Side-chain swaps in a nanobody directed at reactive intermediate/imine deaminase

A valine on a helix of reactive intermediate/imine deaminase, the target, presented its branched hydrocarbon side chain to the nanobody examined here. The site around it comprised helical surface and a neighbouring loop. All structures and binding outcomes below were computed, and none was measured.

Target sequence: MTKERISTKAAPQAIGPYSQAVRIGDLVFTSGQLPIHPDSALVVSGGIEAQTHQVMRNLIEVLKAAGTDLEHVVKCTVFLKNMDDFVVVNGIYGSYFPAGCILPARSAVQVAKLPRDVLVEIETISTY

Starting nanobody: EVQLVESGGGLVQAGGSLRLSCVASGITIGNNEMAWYRQPPGNERDWVATIDGDQSASADSVKGRFTVSRDNAKNTLYLQMNSLEPEDTATYYCWDGTENIWGQGTLVTVSS

The two are predicted to dock like this:
């Protein structure tokens, strides 16, 4: 199987040794999405709510570039600076999935620090 | 058949209060993650408040004014809405996150 690089300007650019997503076989693996606005390259203001919305929007754009969508996501990993934010993140995260779809498997963990000192980062594995 | 049925919506003046109810049938809500969302006229559905086990959280726009709670004996989720503002006008939906099931919605109209 050959890896295929996925790239889009509609999500934050990959400015390090990684791809926004990689497709191989039947699966798409996204990088951890940060709450960075793709146009400004800045972390969005507004705290955990705004950051979670931006992460979900960035995920949607990366998945779209890979020919898939949130309905095809089979696994999410949620990285949190503060586990006390989990309920807020869940509320927003859940709103992005189509009604009635099978929700992905999920892990959520608190970490010591995230890149750019953000509050939330999410990565996914999906089919297409 | 799993069903969520919202009630308690209506017309209320700014500064008033309402309590919304969401009765679940076909499922025991227990400690499931459950939430309230709202869809203002002509806009996307927004998250309002979530309860997950013994923890709860609300969107910043309603924090301090809205409280989510549940009564497992009645298999019912509640949203207590205080100090209502015209911007709170929306159709309010109940959601069960474990089953990804939505209610049909109840309309709240807040007049100035």
């Amino acid at each position: 199987m050959t890896k295929e690089r996925i790239s889009t300007k509609a999500a934050p650019q990959a400015i390090g040794p990684y791809s926004q997503a990689v497709r191989i076989g039947d699966l798409v693996f996204t990088s951890g999405q940060l709450p960075i606005h793709p146009d400004s390259a800045l972390v969005v203001s507004g705290g955990i709510e705004a950051q979670t919305h931006q992460v979900m929007r960035n995920l949607i754009e990366v998945l779209k570039a890979a020919g898939t969508d949130l309905e095809h996501v089979v696994k999410c990993t949620v990285f949190l600076k503060n586990m006390d934010d989990f309920v807020v993140v869940n509320g927003i995260y859940g709103s992005y999935f189509p009604a009635g779809c099978i929700l992905p498997a999920r892990s959520a963990v608190q970490v010591a620090k995230l890149p750019r000192d953000v509050l939330v980062e999410i990565e996914t594995i999906s089919t297409y | 058949e799993v069903q969520l049925v919202e009630s308690g919506g209506g017309l209320v003046q700014a500064g008033g209060s309402l309590r919304l109810s969401c009765v679940a049938s076909g499922i025991t809500i227990g400690n499931n993650e459950m939430a309230w969302y709202r869809q203002p006229p002509g806009n996307e559905r927004d998250w309002v408040a979530t309860i997950d086990g013994d923890q709860s959280a609300s969107a910043d726009s309603v924090k301090g004014r809205f409280t989510v709670s549940r009564d497992n004996a009645k298999n019912t989720l509640y949203l207590q809405m205080n100090s209502l503002e015209p911007e709170d006008t929306a159709t309010y939906y109940c959601w069960d996150g474990t089953e990804n099931i939505w209610g049909q919605g109840t309309l709240v109209t807040v007049s100035s």

Residues are numbered sequentially along each chain, without an antibody numbering scheme. Initially, the binder's CDR2 residues T50 and A57 rested on that valine, target V87, and its CDR1 residue E33 met target N90. Framework residues Y37 and W47 covered the helix around target G91, while D60 reached target E49. In CDR3, W95 lay against target G94, and N100 hydrogen-bonded to the backbone of target P98 and C101. Every swap was made in the binder, on the best design so far, termed the current lead.

1. From what the model says, E33R+T50N+S58L likely diminishes binding severely. The complex could not be placed with confidence, so the new contacts were unknown. The swaps reversed a charge beside target N90 and put a polar amide where threonine had met target V87. Either might have been costly, whereas S58 had no stable contact to lose.

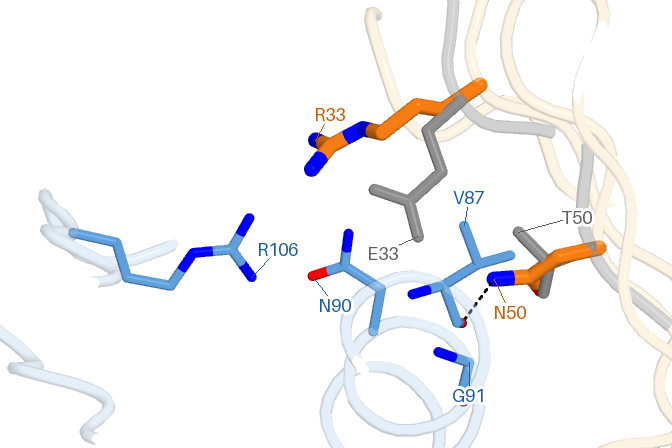
E33R and T50N near target V87, N90, G91 and R106, with old side chains in gray, new ones in orange and target residues in blue. Each close-up shows one of several predicted models, with close polar atoms joined by dashes; a bond that most other predictions lack is treated as absent in the text.

2. Against the current lead, E33A+D52M+A59Y lost on predicted affinity. M52 settled against target F86, V87 and N90, Y59 against target E49, and binder W102 gained target S95. Alanine at 33, however, scarcely reached N90. That loss may have outweighed the gains, although the swaps were not separated.

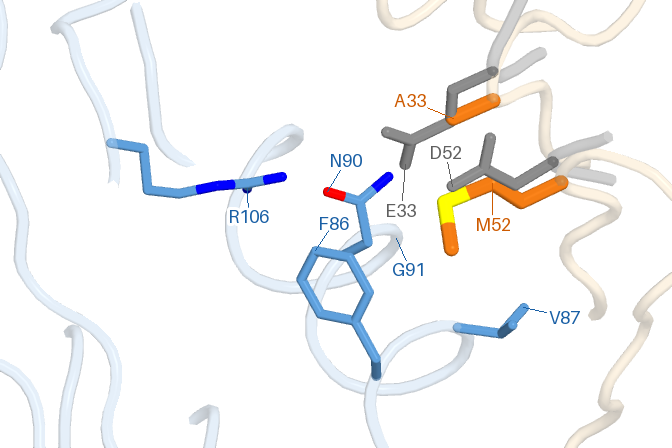
D52M and E33A beside target F86, V87, N90, G91 and R106.

3. The N31L+S58V candidate was predicted to engage the target about as strongly as the current lead did. Neither position made lasting contact before or after, so the added hydrocarbon presumably had nothing to cover. The starting design remained the lead.

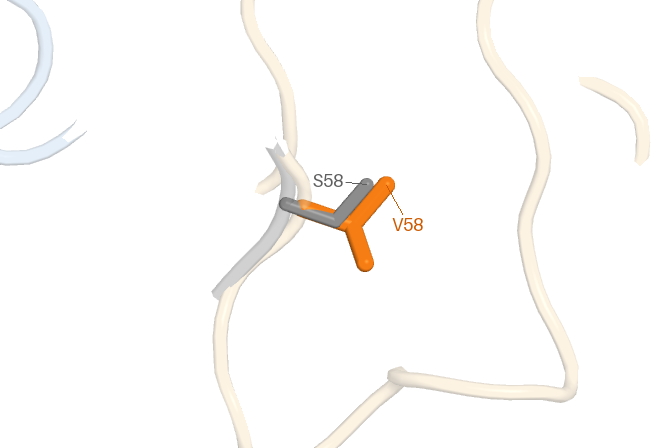
S58V, with no target residue near enough to draw.

4. T98V was a probable wash in the model. Valine preserved threonine's branched shape while removing its hydroxyl, and neither residue held a steady contact with the target. The swap was not retained.

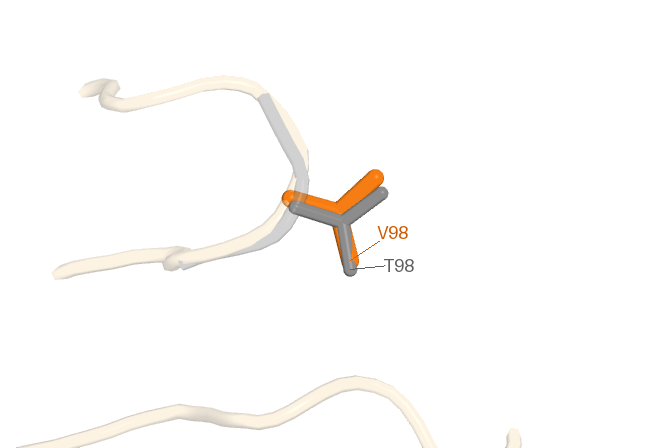
T98V, with no target residue within drawing range.

5. It seemed from the prediction that T50W+N100Y was highly unfavorable to binding. No reliable arrangement of the complex emerged. Large rings had replaced both the threonine against target V87 and the asparagine bonded to the target loop, and either could have been too bulky.

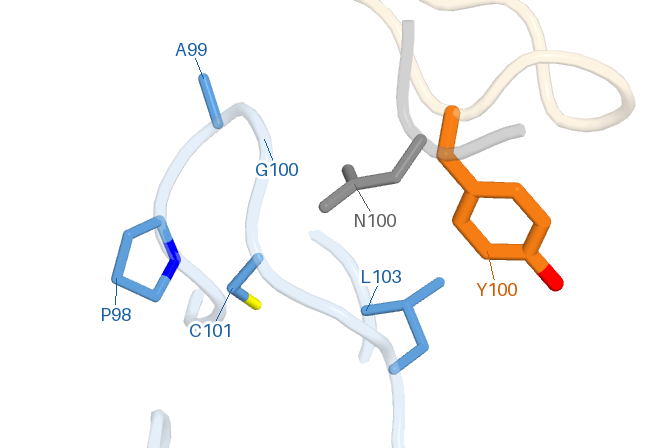
N100Y beside target P98, A99, G100, C101 and L103.

6. According to the model, D52L likely enhances binding. Aspartate had only grazed target V87 and N90, whereas leucine lay against F86 and V87. A carboxylate is costly to strip of water beside nonpolar groups, so hydrocarbon plausibly suited this patch better. This candidate became the current lead.

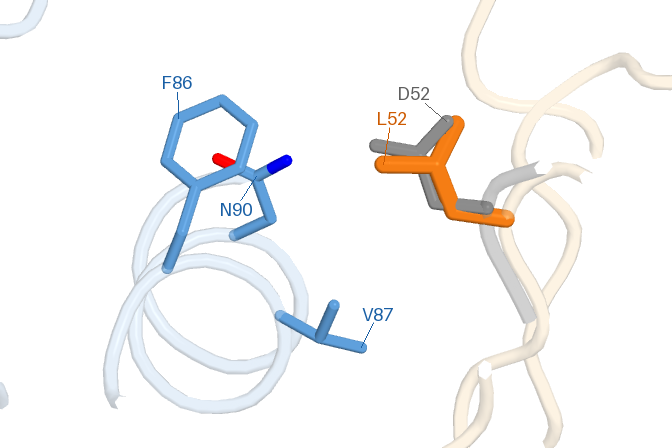
D52L beside target F86, V87 and N90.

7. Compared with the current lead, N100M lost on computed affinity. Asparagine had hydrogen-bonded to the backbone of target P98 and C101, and its own main chain had by now bonded to target G100. Methionine kept only the contact with target L103, suggesting that nonpolar packing could not replace those bonds.

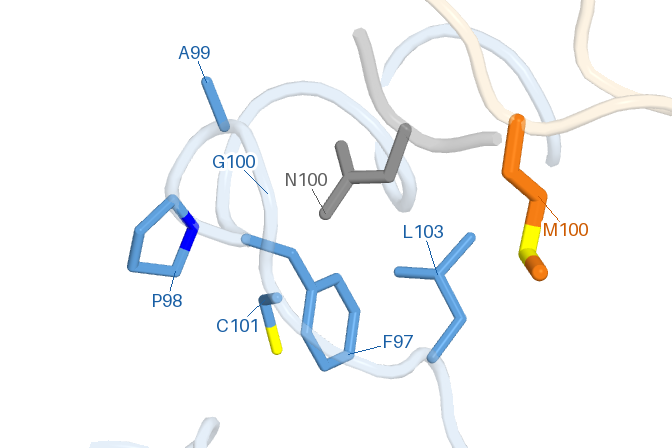
N100M beside the target loop from F97 to L103.

8. The N100F candidate was expected to engage the target far less strongly than the current lead did. It too retained L103 and forfeited the bonds to the target loop. The rigid ring may have been harder to accommodate than flexible methionine, though the contacts did not show why the penalty was larger.

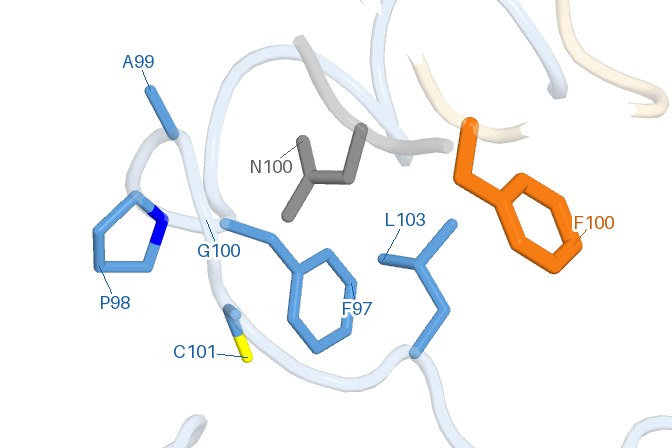
N100F beside target F97, P98, A99, G100, C101 and L103.

9. T50I was a probable impairment in the model. Isoleucine kept target V87 and added N90, while binder Q55 gained V87 and binder D46 formed a hydrogen bond to target H53. Binder A57, however, lost its hold on V87. The larger residue may have shifted CDR2, and the additional contacts brought no net benefit.

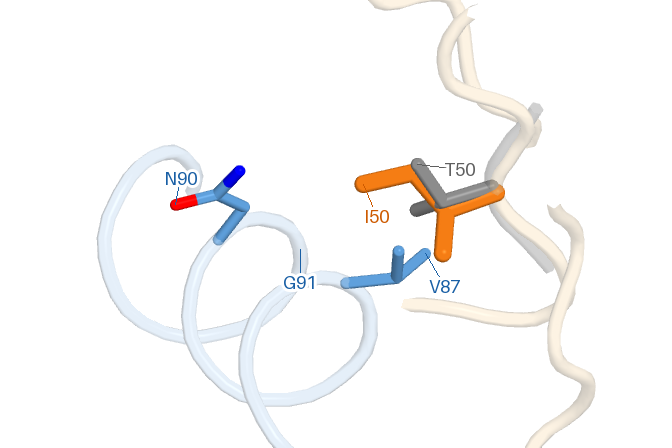
T50I beside target V87, N90 and G91.

10. Placed in the current lead, Q55Y+A57L+S58H appeared very unfavorable to predicted binding. The model found no dependable pose. A57 had sat directly against target V87, while Q55 and S58 had merely brushed V87 and E49, respectively. Enlarging all three may have crowded the helix.

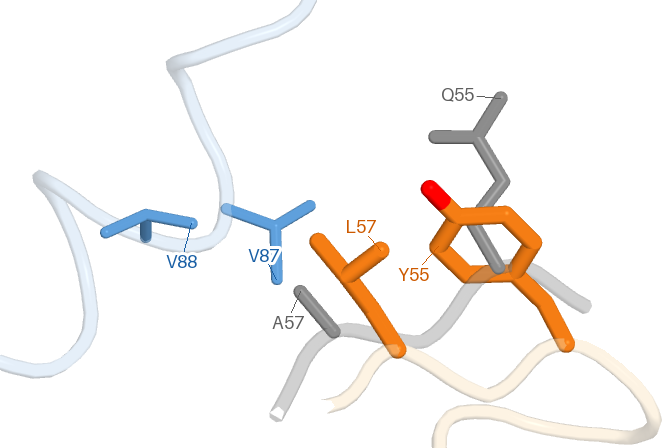
A57L and Q55Y near target V87 and V88.

11. By the model's account, Q55M+S58V likely strengthens binding. Methionine turned glutamine's glancing contact with target V87 into proper packing, while position 58 stayed at the fringe of target E49. Nonpolar cover for V87 was the more plausible explanation, although Q55M was not tested alone. Both swaps entered the lead.

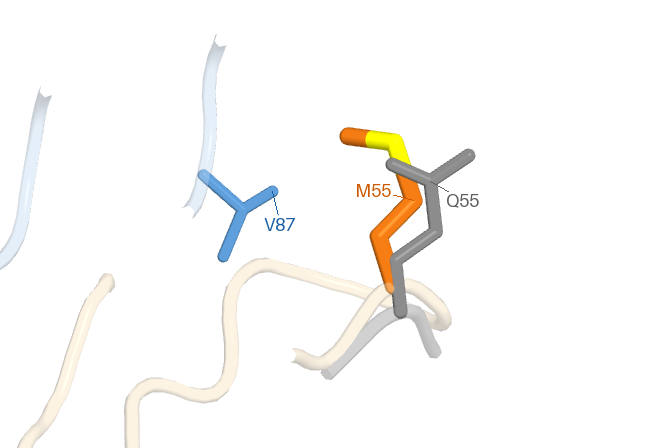
Q55M beside target V87.

12. Against the current lead, N31L+N32I+L52I won on predicted affinity. Positions 31 and 32 remained without steady target contacts. At 52, leucine had by this stage rested on target F86, and isoleucine lay against V87 instead. Its branching may have fitted the valine better, but an indirect CDR1 effect could not be excluded. All three swaps were carried forward.

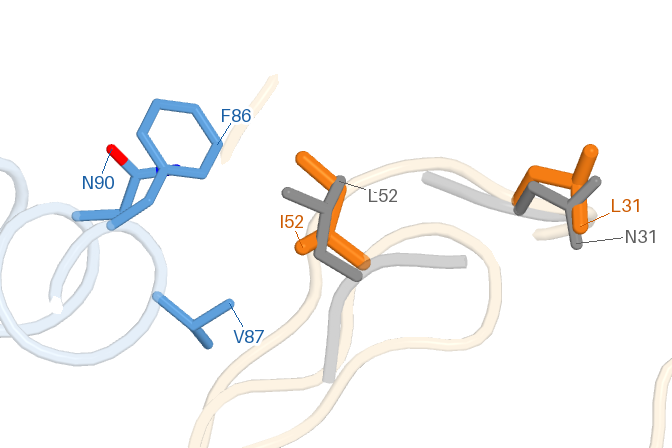
L52I and N31L, with target F86, V87 and N90.

13. The T50S+V58I+G97R candidate was modelled as engaging the target much less strongly than the current lead did. Serine, lacking threonine's methyl group, only skimmed target V87 and G91, and R97 brought a positive charge near target R106. Lost packing and repulsion could both have contributed. I58 stayed peripheral, and a new contact between binder A57 and target V88 did not compensate.

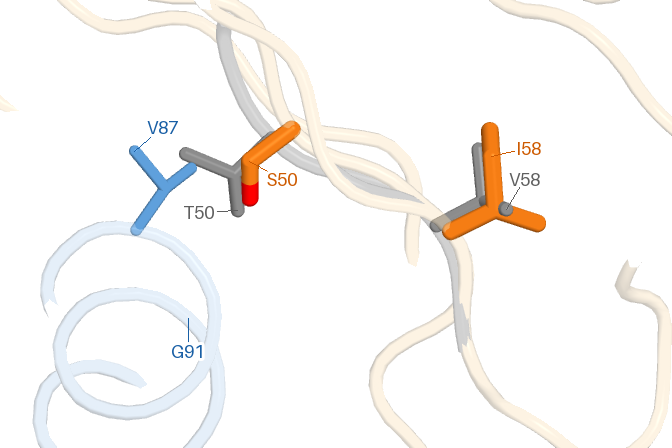
T50S and V58I, with target V87 and G91.

14. N100M, retried in the newer lead, was a probable major impairment according to the model. Methionine reached target G94 and F97 and kept L103, but surrendered A99 and the hydrogen bonds to P98, G100 and C101. Binder D60 also lost its packing against target E49. Again, hydrophobic contact seemed a poor substitute for bonds to the loop.

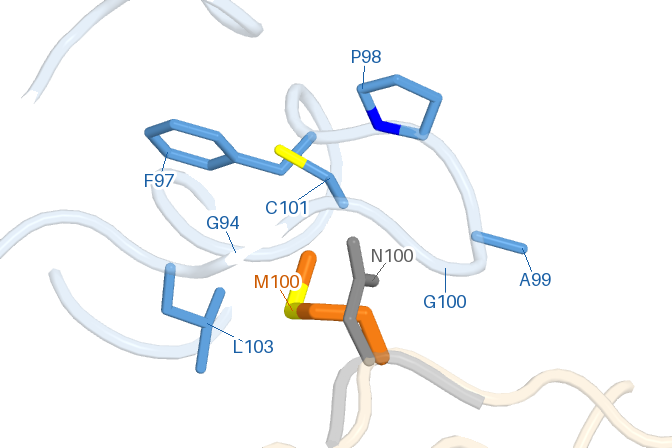
N100M among target G94, F97, P98, A99, G100, C101 and L103.

15. The prediction suggested that L31N+M55R+S56T was unfavorable to binding. R55 still lay against target V87, T56 grazed it as serine had, position 31 stayed out of contact, and binder A57 gained target V88. The contacts offered no clear explanation, though a charged side chain may have suited V87 less than methionine did.

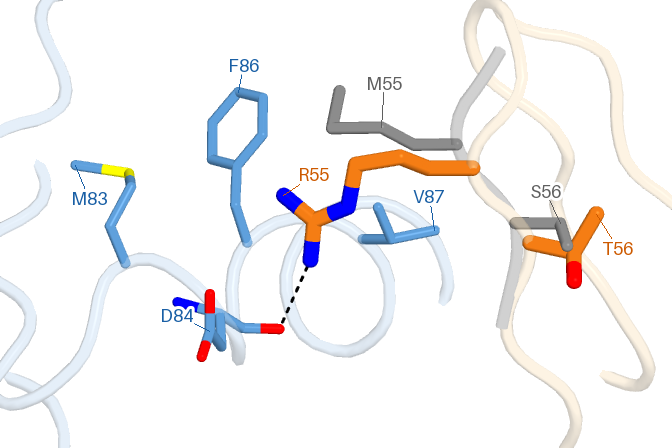
M55R and S56T near target M83, D84, F86 and V87.

16. From what the model says, G97V+E99Q likely weakens binding sharply. The pose became too uncertain to interpret. G97 and E99 had made only marginal contact with target L103 and G100, respectively. Glycine permits backbone shapes that valine resists, so CDR3 may have been distorted, but the lost charge at 99 was another possible cause.

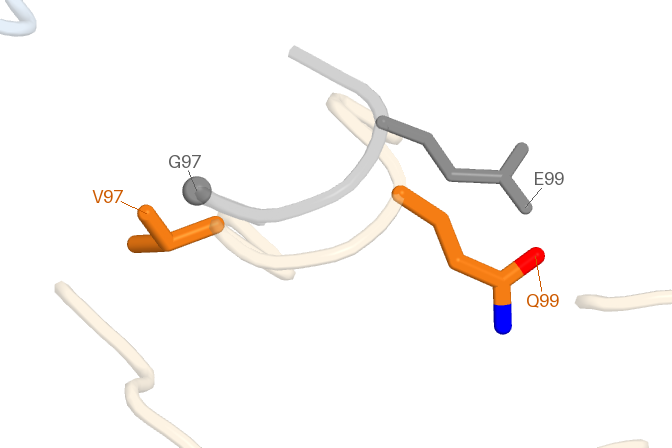
G97V and E99Q, with no target residue close enough to show.

17. Relative to the current lead, S56V+N100T lost heavily on computed affinity. Position 56 remained at the edge of target V87. Threonine preserved much of asparagine's arrangement, including the bond to target P98, but its side chain bonded to the backbone of G100 in place of C101. A short hydroxyl may not have reproduced the amide's geometry, although S56V could have shared the cost.

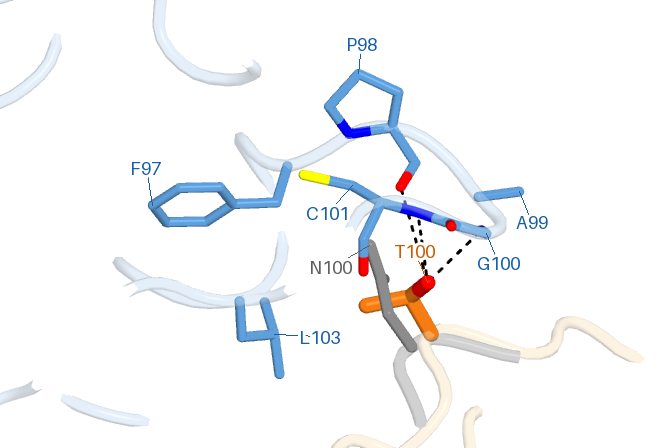
N100T beside the target loop from F97 to L103.

18. The E33Q+T98V candidate was predicted to engage the target far less strongly than the current lead did. Glutamine kept both the packing and the hydrogen bond that E33 now made with target N90, and position 98 still just brushed target L103. The contacts therefore did not explain the decline. Since T98V alone had been neutral in the starting design, suspicion fell tentatively on the lost negative charge.

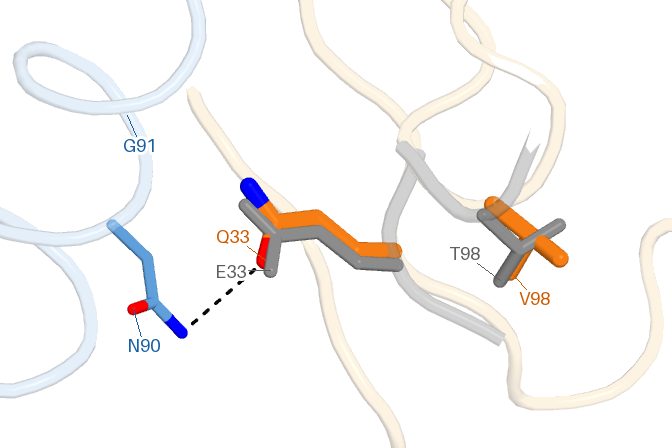
E33Q and T98V, with target N90 and G91.

The best design overall was candidate 12, which carried N31L+N32I+D52I+Q55M+S58V relative to the start. It was predicted to bind far better than the starting nanobody, with a confidently modelled interface.

Final nanobody: EVQLVESGGGLVQAGGSLRLSCVASGITIGLIEMAWYRQPPGNERDWVATIIGDMSAVADSVKGRFTVSRDNAKNTLYLQMNSLEPEDTATYYCWDGTENIWGQGTLVTVSS

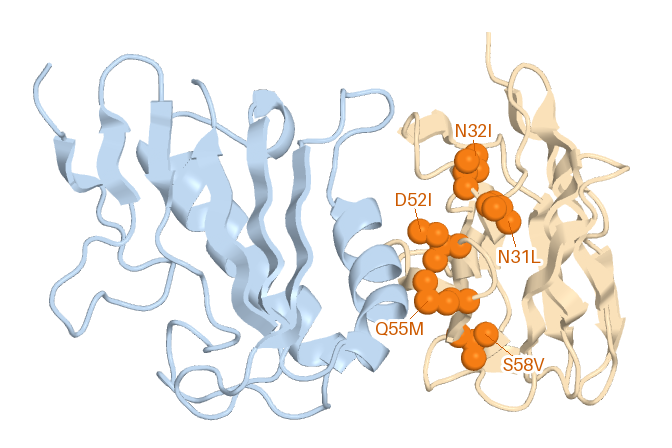
The whole final complex, with the target in pale blue, the binder in pale orange and side chains that differ from the start as orange spheres.

For this target, the predictions favored nonpolar cover of V87 from binder I52 and M55, alongside small residues at T50 and A57. Threonine was preferred to isoleucine at 50, and candidates with other replacements there also fell behind. The target loop from P98 to C101 favored asparagine at binder position 100, apparently for its hydrogen bonds to the backbone. Glutamate at 33, facing target N90, and glycine at 97 seemed worth keeping, although neither was varied alone. Binder Y37, W47, W95 and W102 supplied aromatic contacts along the helix and loop, and D60 held target E49 through a backbone hydrogen bond despite their like charges, but none of these was swapped. The predictions argued against hydrophobic replacements at 100 and, less directly, against bulk at 50 or 57, arginine at 55 and positive charge near target R106.